Tuning a nanobody against a bacterial metallopeptidase

The target, a bacterial protein of the metallopeptidase family: MPHPKLLRLAETEVERARGQLPEEVRAASEECLVTYEDIEDALEEDDELPDDLLGLFEGYNRMDPLPAGPADMPRIRLFLDNLWDYASGDEHQYRKEVRVTWLHELGHYLGWGEEEIEALGLG

The starting binder, a nanobody of 113 residues: EVQLVESGGGVVQPGGSLRLSCVASRINVGEKLMAWYRQTPGNQRDWLATITSGGKLNYADSVKGRFTVSRDNAKNTVYLQMNSLRPEDTALYYCRDLLSGYWGQGTLVTVSS

The predicted pose of the binder on its target:
């Protein structure tokens, strides 16, 4: 389970970043579940994951045919322990990396390249 | 089904200008995230510019200062004004409803002396 402080900071930052998106992108982003995890817990479920992941998009993206069941629902997984380590334990950098990582994975859901995401001015 | 029809392509000399149009049906361009792309043979389609429903404009570095996106909601049309054209701007140009992923058929721009 993630540390409660890191969890609250990440949730707050994702919702802040979502609120800064253009309205149509914000609506699309709400289709994609966000989970806040520790990499150690994720590795217990799937030991083939890289142990240094910051985030991961799973499921069908918006450009694919609609899936038949809930197991294929799109989600963005954020690995808060790795994000904290990547930020070298600095809260300001942690919030930045959470935002950058979430936006990067959202781009995978939207079927967009890095330029489209960066053009939105969110990182 | 959504249709996007680009027009306005043609042959132009270097330094010249063209205005491309993208007329949409069955969507309102004023409510959508619309984008322009271009493609040269053997390459992926490159993003050029985006206009949001709120009118915010964003451009790829390669076209900033030379290309301008606009739209006319009454005509359900998005425009790409291209100035100071160069031979490397020769490409097939597409508009796209970025969130639905629908593409137009493209309009060809050739810049040659």
């Amino acid at each position: 389970m993630p540390h409660p402080k890191l969890l609250r900071l990440a949730e707050t930052e994702v919702e802040r970043a979502r609120g800064q998106l253009p309205e149509e992108v914000r609506a699309a982003s709400e289709e994609c579940l966000v989970t806040y995890e520790d990499i150690e817990d994720a590795l217990e479920e799937d030991d083939e994951l890289p142990d240094d992941l910051l985030g991961l998009f799973e499921g069908y993206n918006r450009m694919d045919p609609l899936p038949a069941g809930p197991a294929d629902m799109p989600r963005i997984r954020l690995f808060l322990d790795n994000l904290w380590d990547y930020a070298s334990g600095d809260e300001h950098q942690y919030r930045k990396e959470v935002r950058v990582t979430w936006l990067h994975e959202l781009g995978h859901y939207l079927g967009w390249g890095e330029e489209e995401i960066e053009a939105l001015g969110l990182g | 089904e959504v249709q996007l029809v680009e027009s306005g392509g043609g042959v132009v000399q270097p330094g010249g200008s063209l205005r491309l149009s993208c007329v949409a049906s069955r969507i309102n361009v004023g409510e959508k995230l619309m984008a322009w792309y271009r493609q040269t043979p053997g390459n992926q389609r490159d993003w050029l510019a985006t206009i949001t429903s709120g009118g915010k404009l964003n451009y790829a570095d390669s076209v900033k200062g030379r290309f301008t996106v606009s739209r006319d909601n009454a005509k359900n049309t998005v425009y790409l004004q291209m100035n100071s054209l160069r031979p490397e701007d020769t490409a097939l140009y597409y508009c796209r409803d970025l969130l639905s992923g629908y593409w137009g058929q493209g309009t060809l721009v050739t810049v040659s002396s």

The site combines helical residues of the target (Glu24, Val25, Ala28, Leu110, Glu115, Glu116, Ala119 and Leu120) with loop residues (Pro22, Arg62, Met63 and Trp112). The nanobody meets it with all three CDR loops and with framework residues Tyr37 and Trp47, numbered sequentially along the chain and not by an antibody scheme. Every structure and every change in binding here is computed, and none is confirmed by measurement. Each candidate is made from, and compared with, the best design so far, called the working design.

Under Asn58 to Val, in CDR2, the binder's predicted affinity moves upward. Asn58 lies against the target's Ala119 and hydrogen-bonds to its backbone. Valine gives up that bond but touches both Ala119 and Leu120, while the binder's Tyr37 settles against the target's Glu116. A nonpolar side chain seems the better partner for this nonpolar stretch of helix. Val58 joins the working design.

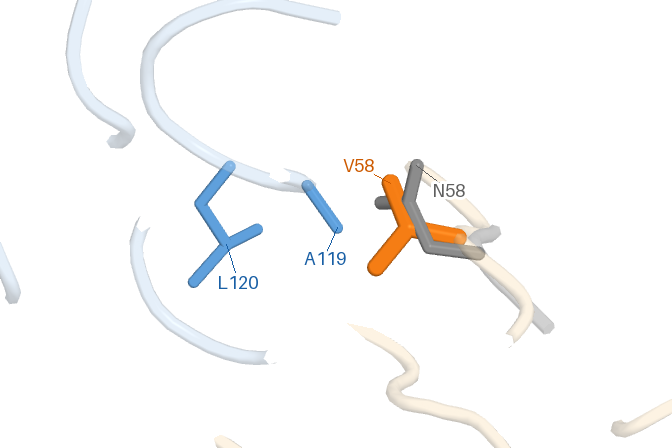
Asn58 to Val beside the target's Ala119 and Leu120, with the old side chain in gray, the new one in orange and target residues in blue. Dashes in these pictures mark polar contacts in a single prediction; the text follows the consensus of the predictions, so the two can differ.

The binder bearing Leu98 to Ser, in CDR3, is predicted to outperform the working design. Leucine rests on the target's Trp112 and forms a backbone hydrogen bond with it. Serine keeps both contacts and adds a hydrogen bond to the target's Glu116. Its hydroxyl can satisfy a carboxylate as leucine cannot, which probably explains the gain. Ser98 is carried forward.

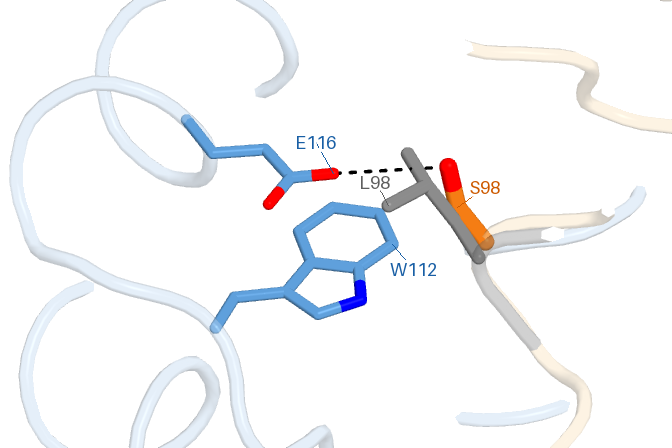
Leu98 to Ser, with the target's Trp112 and Glu116.

In the Lys56 to Arg variant, the modelled hold on the target is essentially unchanged. This CDR2 lysine only grazes the target's Gly123, whereas arginine reaches the backbone of Ala119 with a hydrogen bond. A bond at the rim, competing with water, may be worth little. Lys56 stays.

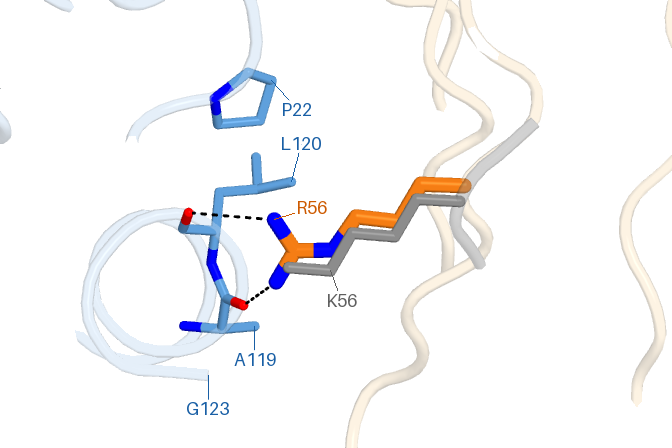
Lys56 to Arg, near the target's Pro22, Ala119, Leu120 and Gly123.

If Ser98 to Lys and Leu99 to Ser are introduced together in CDR3, the predicted verdict is severe impairment. The model finds no reliable placement for the binder. Lysine removes the hydroxyl that bonds to the target's Glu116, and serine removes the leucine side chain lying against Glu24 and Trp112. Either loss could matter, and both substitutions are dropped.

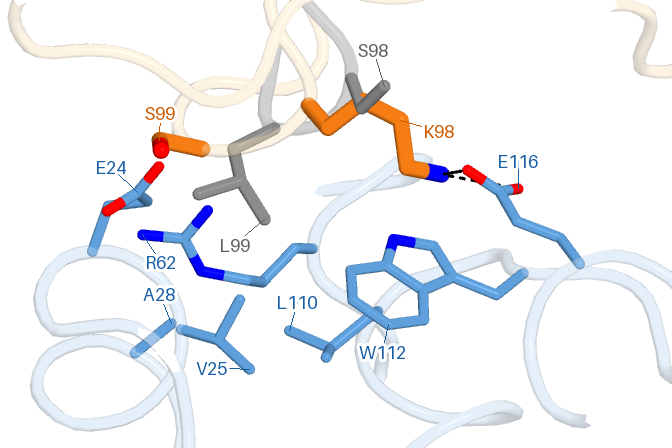
Ser98 to Lys and Leu99 to Ser, with target residues including Glu24, Arg62, Trp112 and Glu116.

Leu33 to Ala, in CDR1, comes out far weaker than the working design in the prediction. Leucine spans the target's Glu24 and Trp112, but alanine reaches only Glu24, and the binder's Ser98 loses its bond to Glu116. New contacts from the binder's Arg96 to Met63 and Leu110, and from its Trp103 to Met63, do not compensate. Covering the tryptophan ring apparently takes more than a methyl group, so Leu33 stays.

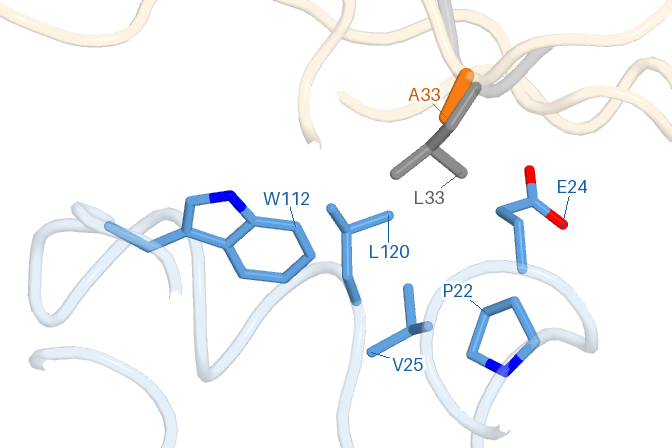
Leu33 to Ala, with target residues including Glu24, Trp112 and Leu120.

Pairing Ser53 to Arg in CDR2 with Leu99 to Phe in CDR3 likely disfavors complex formation, according to the model. Arginine keeps the backbone hydrogen bond to the target's Glu24 and trades serine's side-chain bond for a salt bridge with Glu23. Phenylalanine keeps leucine's contacts and spreads onto the target's Val25, Ala28, Arg62 and Leu110. However, the binder's Ser98 loses its bond to Glu116. This candidate cannot separate the two substitutions, and neither is kept.

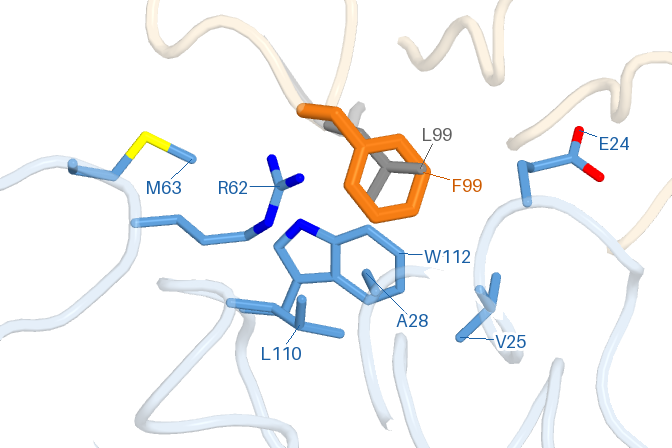
The Leu99 to Phe half of the pair, with target residues including Glu24, Val25, Ala28, Arg62, Leu110 and Trp112.

Under Ser53 to Gly, predicted affinity hardly moves. The serine hydroxyl's bond to the target's Glu24 disappears, while the backbone bond survives. Elsewhere, the binder's Leu33 exchanges Glu24 for Leu120, and Tyr37 no longer lies against Glu116. The hydroxyl looks dispensable, but with nothing gained the working design keeps Ser53.

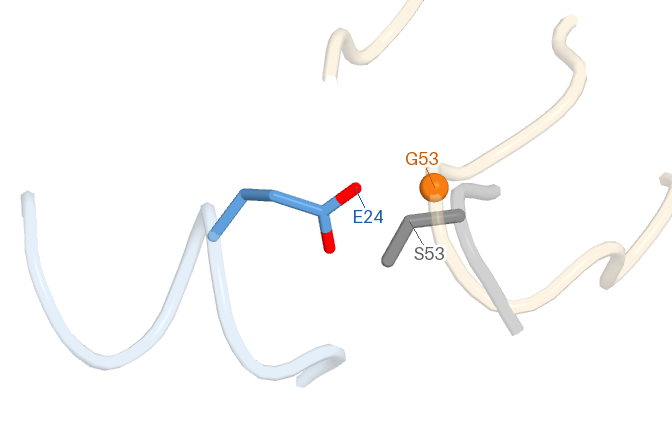
Ser53 to Gly, beside the target's Glu24.

The binder bearing Ser53 to Tyr is predicted to underperform the working design by a wide margin. Tyrosine loses both bonds to the target's Glu24 and finds no lasting contact of its own. The binder's Leu33 leaves Glu24, Thr52 leaves Pro22 and Ser98 loses its bond to Glu116, although Arg96 and Leu99 gain contacts. A bulky ring probably keeps CDR2 from seating properly, and the substitution is discarded.

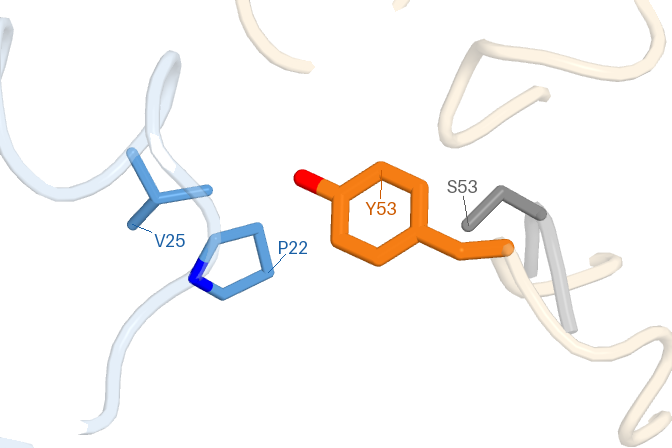
Ser53 to Tyr near the target's Pro22 and Val25, with the old binder laid onto the new pose.

In the Ser100 to Asn variant, the computed hold on the target is about the same. This CDR3 serine merely brushes the target's Met63, and asparagine brushes Arg62 as well, while the binder's Leu33 picks up Leu120. One small polar residue seems as good as the other at this edge, so Ser100 remains.

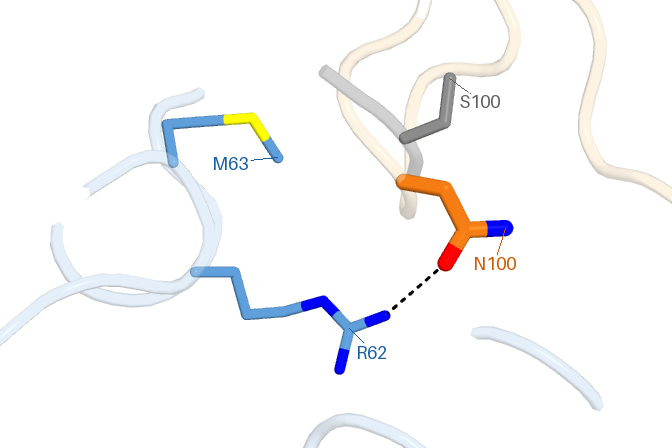
Ser100 to Asn, near the target's Arg62 and Met63.

If Ser53 to Gly and Val58 to Phe are introduced together, the predicted verdict is improvement. Glycine again keeps the backbone bond to the target's Glu24. Phenylalanine retains valine's contacts with Ala119 and Leu120 and extends to Pro22, and the binder's Leu33 and Trp47 now touch Leu120 too. Since Gly53 alone made little difference, the likelier source of the gain is the ring, which covers more of this nonpolar patch. Both substitutions enter the working design.

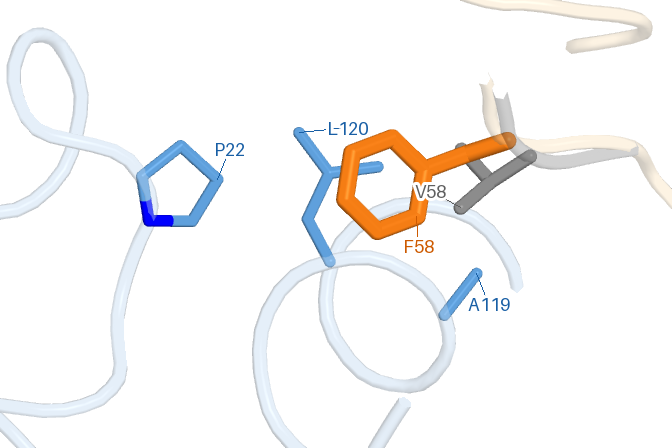
The Val58 to Phe half of the pair, with the target's Pro22, Ala119 and Leu120.

Gly53 to Phe is modelled as far weaker than the working design. The backbone bond to the target's Glu24 persists, but the ring adds no contact. Meanwhile the binder's Phe58 loses Pro22, Leu99 loses Trp112 and Tyr37 stops resting on Glu116. As with tyrosine, an aromatic group here seems to unsettle the wider interface. Gly53 stays.

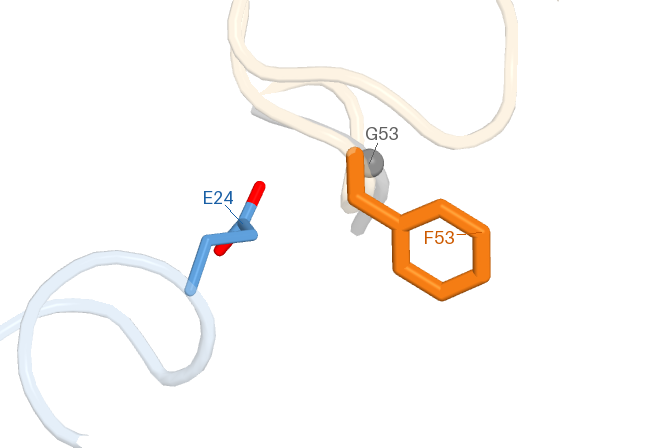
Gly53 to Phe, beside the target's Glu24.

Arg96 to Phe, at the base of CDR3, is predicted to strongly disfavor complex formation. No dependable pose emerges. Arginine makes only a glancing contact with the target's Met63, so the contacts do not explain the result. Its positive charge may suit this acidic target, or it may support the loop's shape. Arg96 is retained.

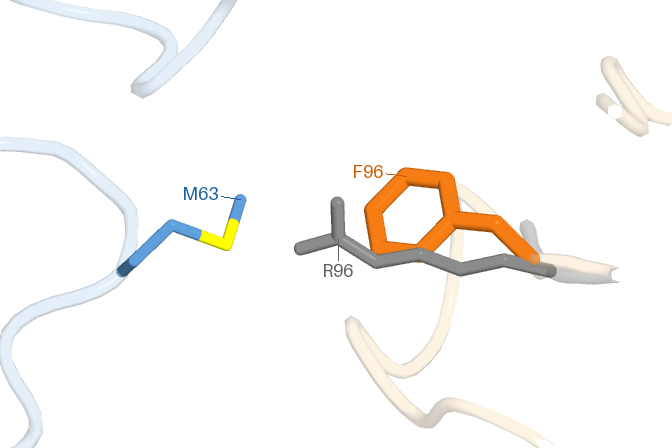
Arg96 to Phe near the target's Met63, with the variant laid onto the earlier design's pose.

Under Phe58 to Asp, predicted affinity moves sharply downward. Of the target's Pro22, Ala119 and Leu120, aspartate touches only Ala119, and the binder's Leu33, Trp47 and Thr50 all lose Leu120. A short, charged side chain is a poor cover for nonpolar surface, and its loss of reach seems to undo the whole cluster. Phe58 stays.

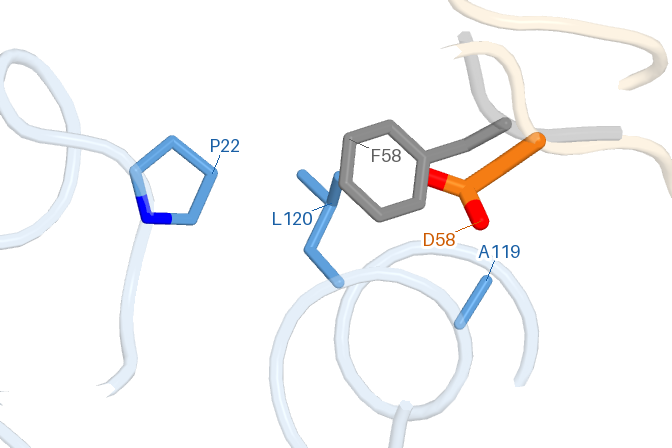
Phe58 to Asp, with the target's Pro22, Ala119 and Leu120.

The binder bearing Leu99 to Phe alone falls far short of the working design in the prediction. The ring preserves leucine's contacts with the target's Glu24 and Trp112 and the backbone bond to Arg62, and again spreads over Val25, Ala28, Arg62 and Leu110. The contacts offer no explanation, though crowding is possible. Touching more of the target need not mean fitting it better, and Leu99 is kept.

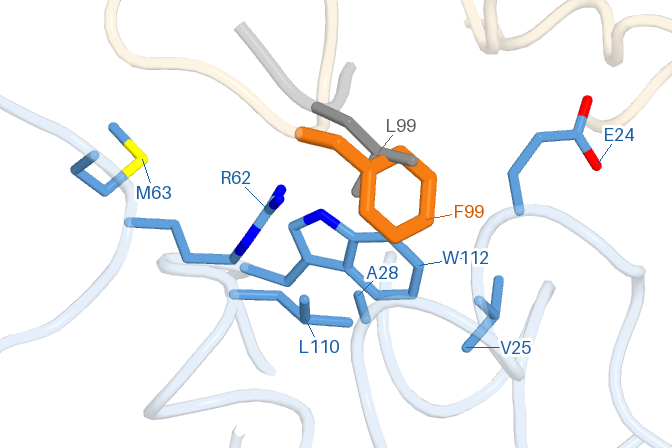
Leu99 to Phe, with target residues including Glu24, Val25, Ala28, Arg62, Leu110 and Trp112.

In the Gly53 to Ala variant, the predicted hold on the target is much as before. Alanine makes the same backbone bond to the target's Glu24, and there appears to be room for its methyl group. The working design keeps Gly53.

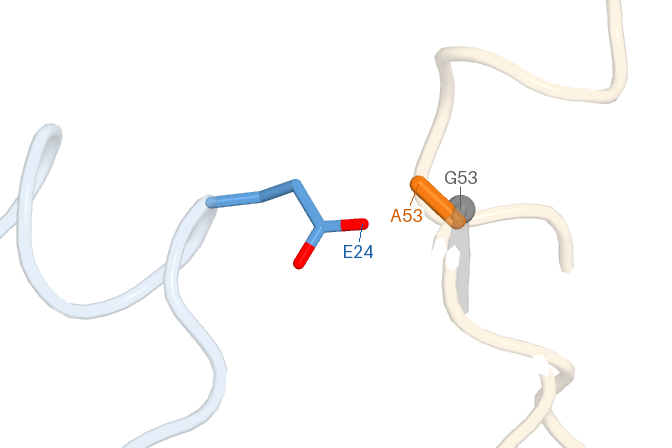
Gly53 to Ala, beside the target's Glu24.

If Leu99 to Val is introduced, the computed verdict is major impairment. The binder shifts its pose, and valine ends up against the target's Glu15, without leucine's contacts to Glu24, Arg62 and Trp112. The binder's Leu33 loses Glu24 and Leu120, and Thr52 loses Pro22. With both a shorter and a larger nonpolar residue faring badly, leucine's particular shape seems to matter, and it stays.

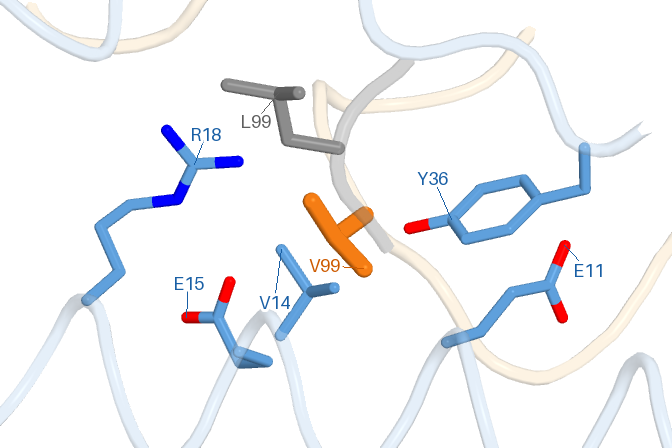
Leu99 to Val near target residues including Val14, Glu15 and Arg18, with the old binder laid onto the new pose.

Lys32 to Tyr in CDR1 with Ser98 to Ile in CDR3 is predicted to be far weaker than the working design. The model cannot place this binder with confidence. Lys32 only skims the target's Glu24, though its charge complements that residue, and isoleucine cannot repeat serine's side-chain bond to Glu116. The blame cannot be assigned to either substitution, and both are dropped.

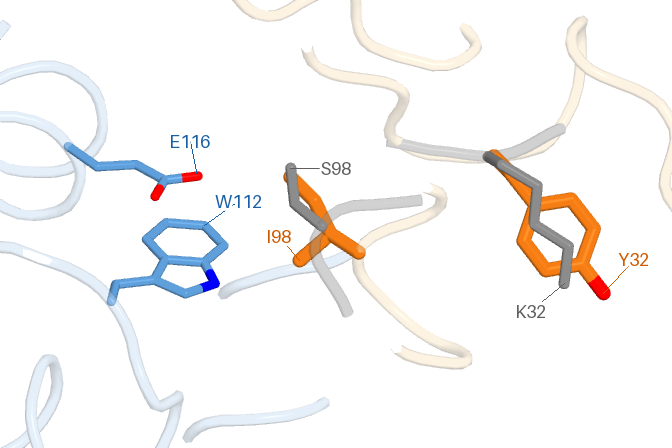
Lys32 to Tyr and Ser98 to Ile, with the target's Trp112 and Glu116 and the variant laid onto the earlier design's pose.

The best design overall differs from the start by Ser53 to Gly, Asn58 to Phe and Leu98 to Ser. It is predicted to bind far better, with a confidently modelled interface, even though its Asp61 sits near the like-charged Glu115 of the target.

Its sequence: EVQLVESGGGVVQPGGSLRLSCVASRINVGEKLMAWYRQTPGNQRDWLATITGGGKLFYADSVKGRFTVSRDNAKNTVYLQMNSLRPEDTALYYCRDSLSGYWGQGTLVTVSS

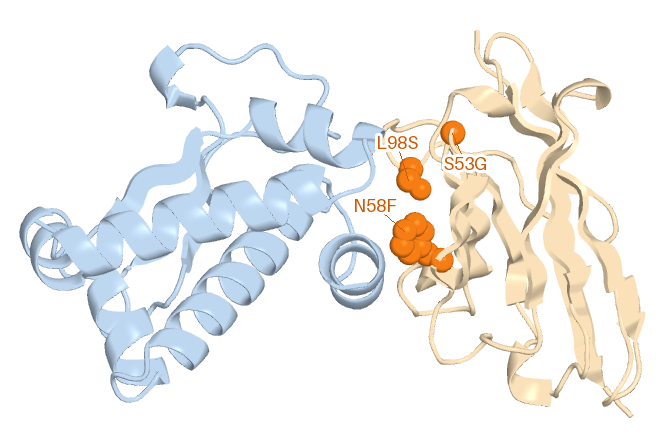
The whole final complex, with the target in pale blue, the binder in pale orange and the side chains that differ from the start as orange spheres.

For this target, the predictions favor nonpolar cover over Pro22, Ala119 and Leu120, best supplied here by the binder's Phe58, with Trp47, Thr50 and Thr52 alongside. They favor leucines at binder positions 33 and 99 against the target's Glu24 and Trp112, and a small hydrogen-bond donor, serine, at 98 to join Tyr37 in bonding to Glu116. Binder position 53 holds Glu24 through its backbone and does well with glycine, alanine or serine, while positions 56 and 100 tolerate conservative swaps. The predictions argue against aromatic rings at 53, aspartate at 58, alanine at 33, phenylalanine in place of Arg96, and valine or phenylalanine in place of Leu99.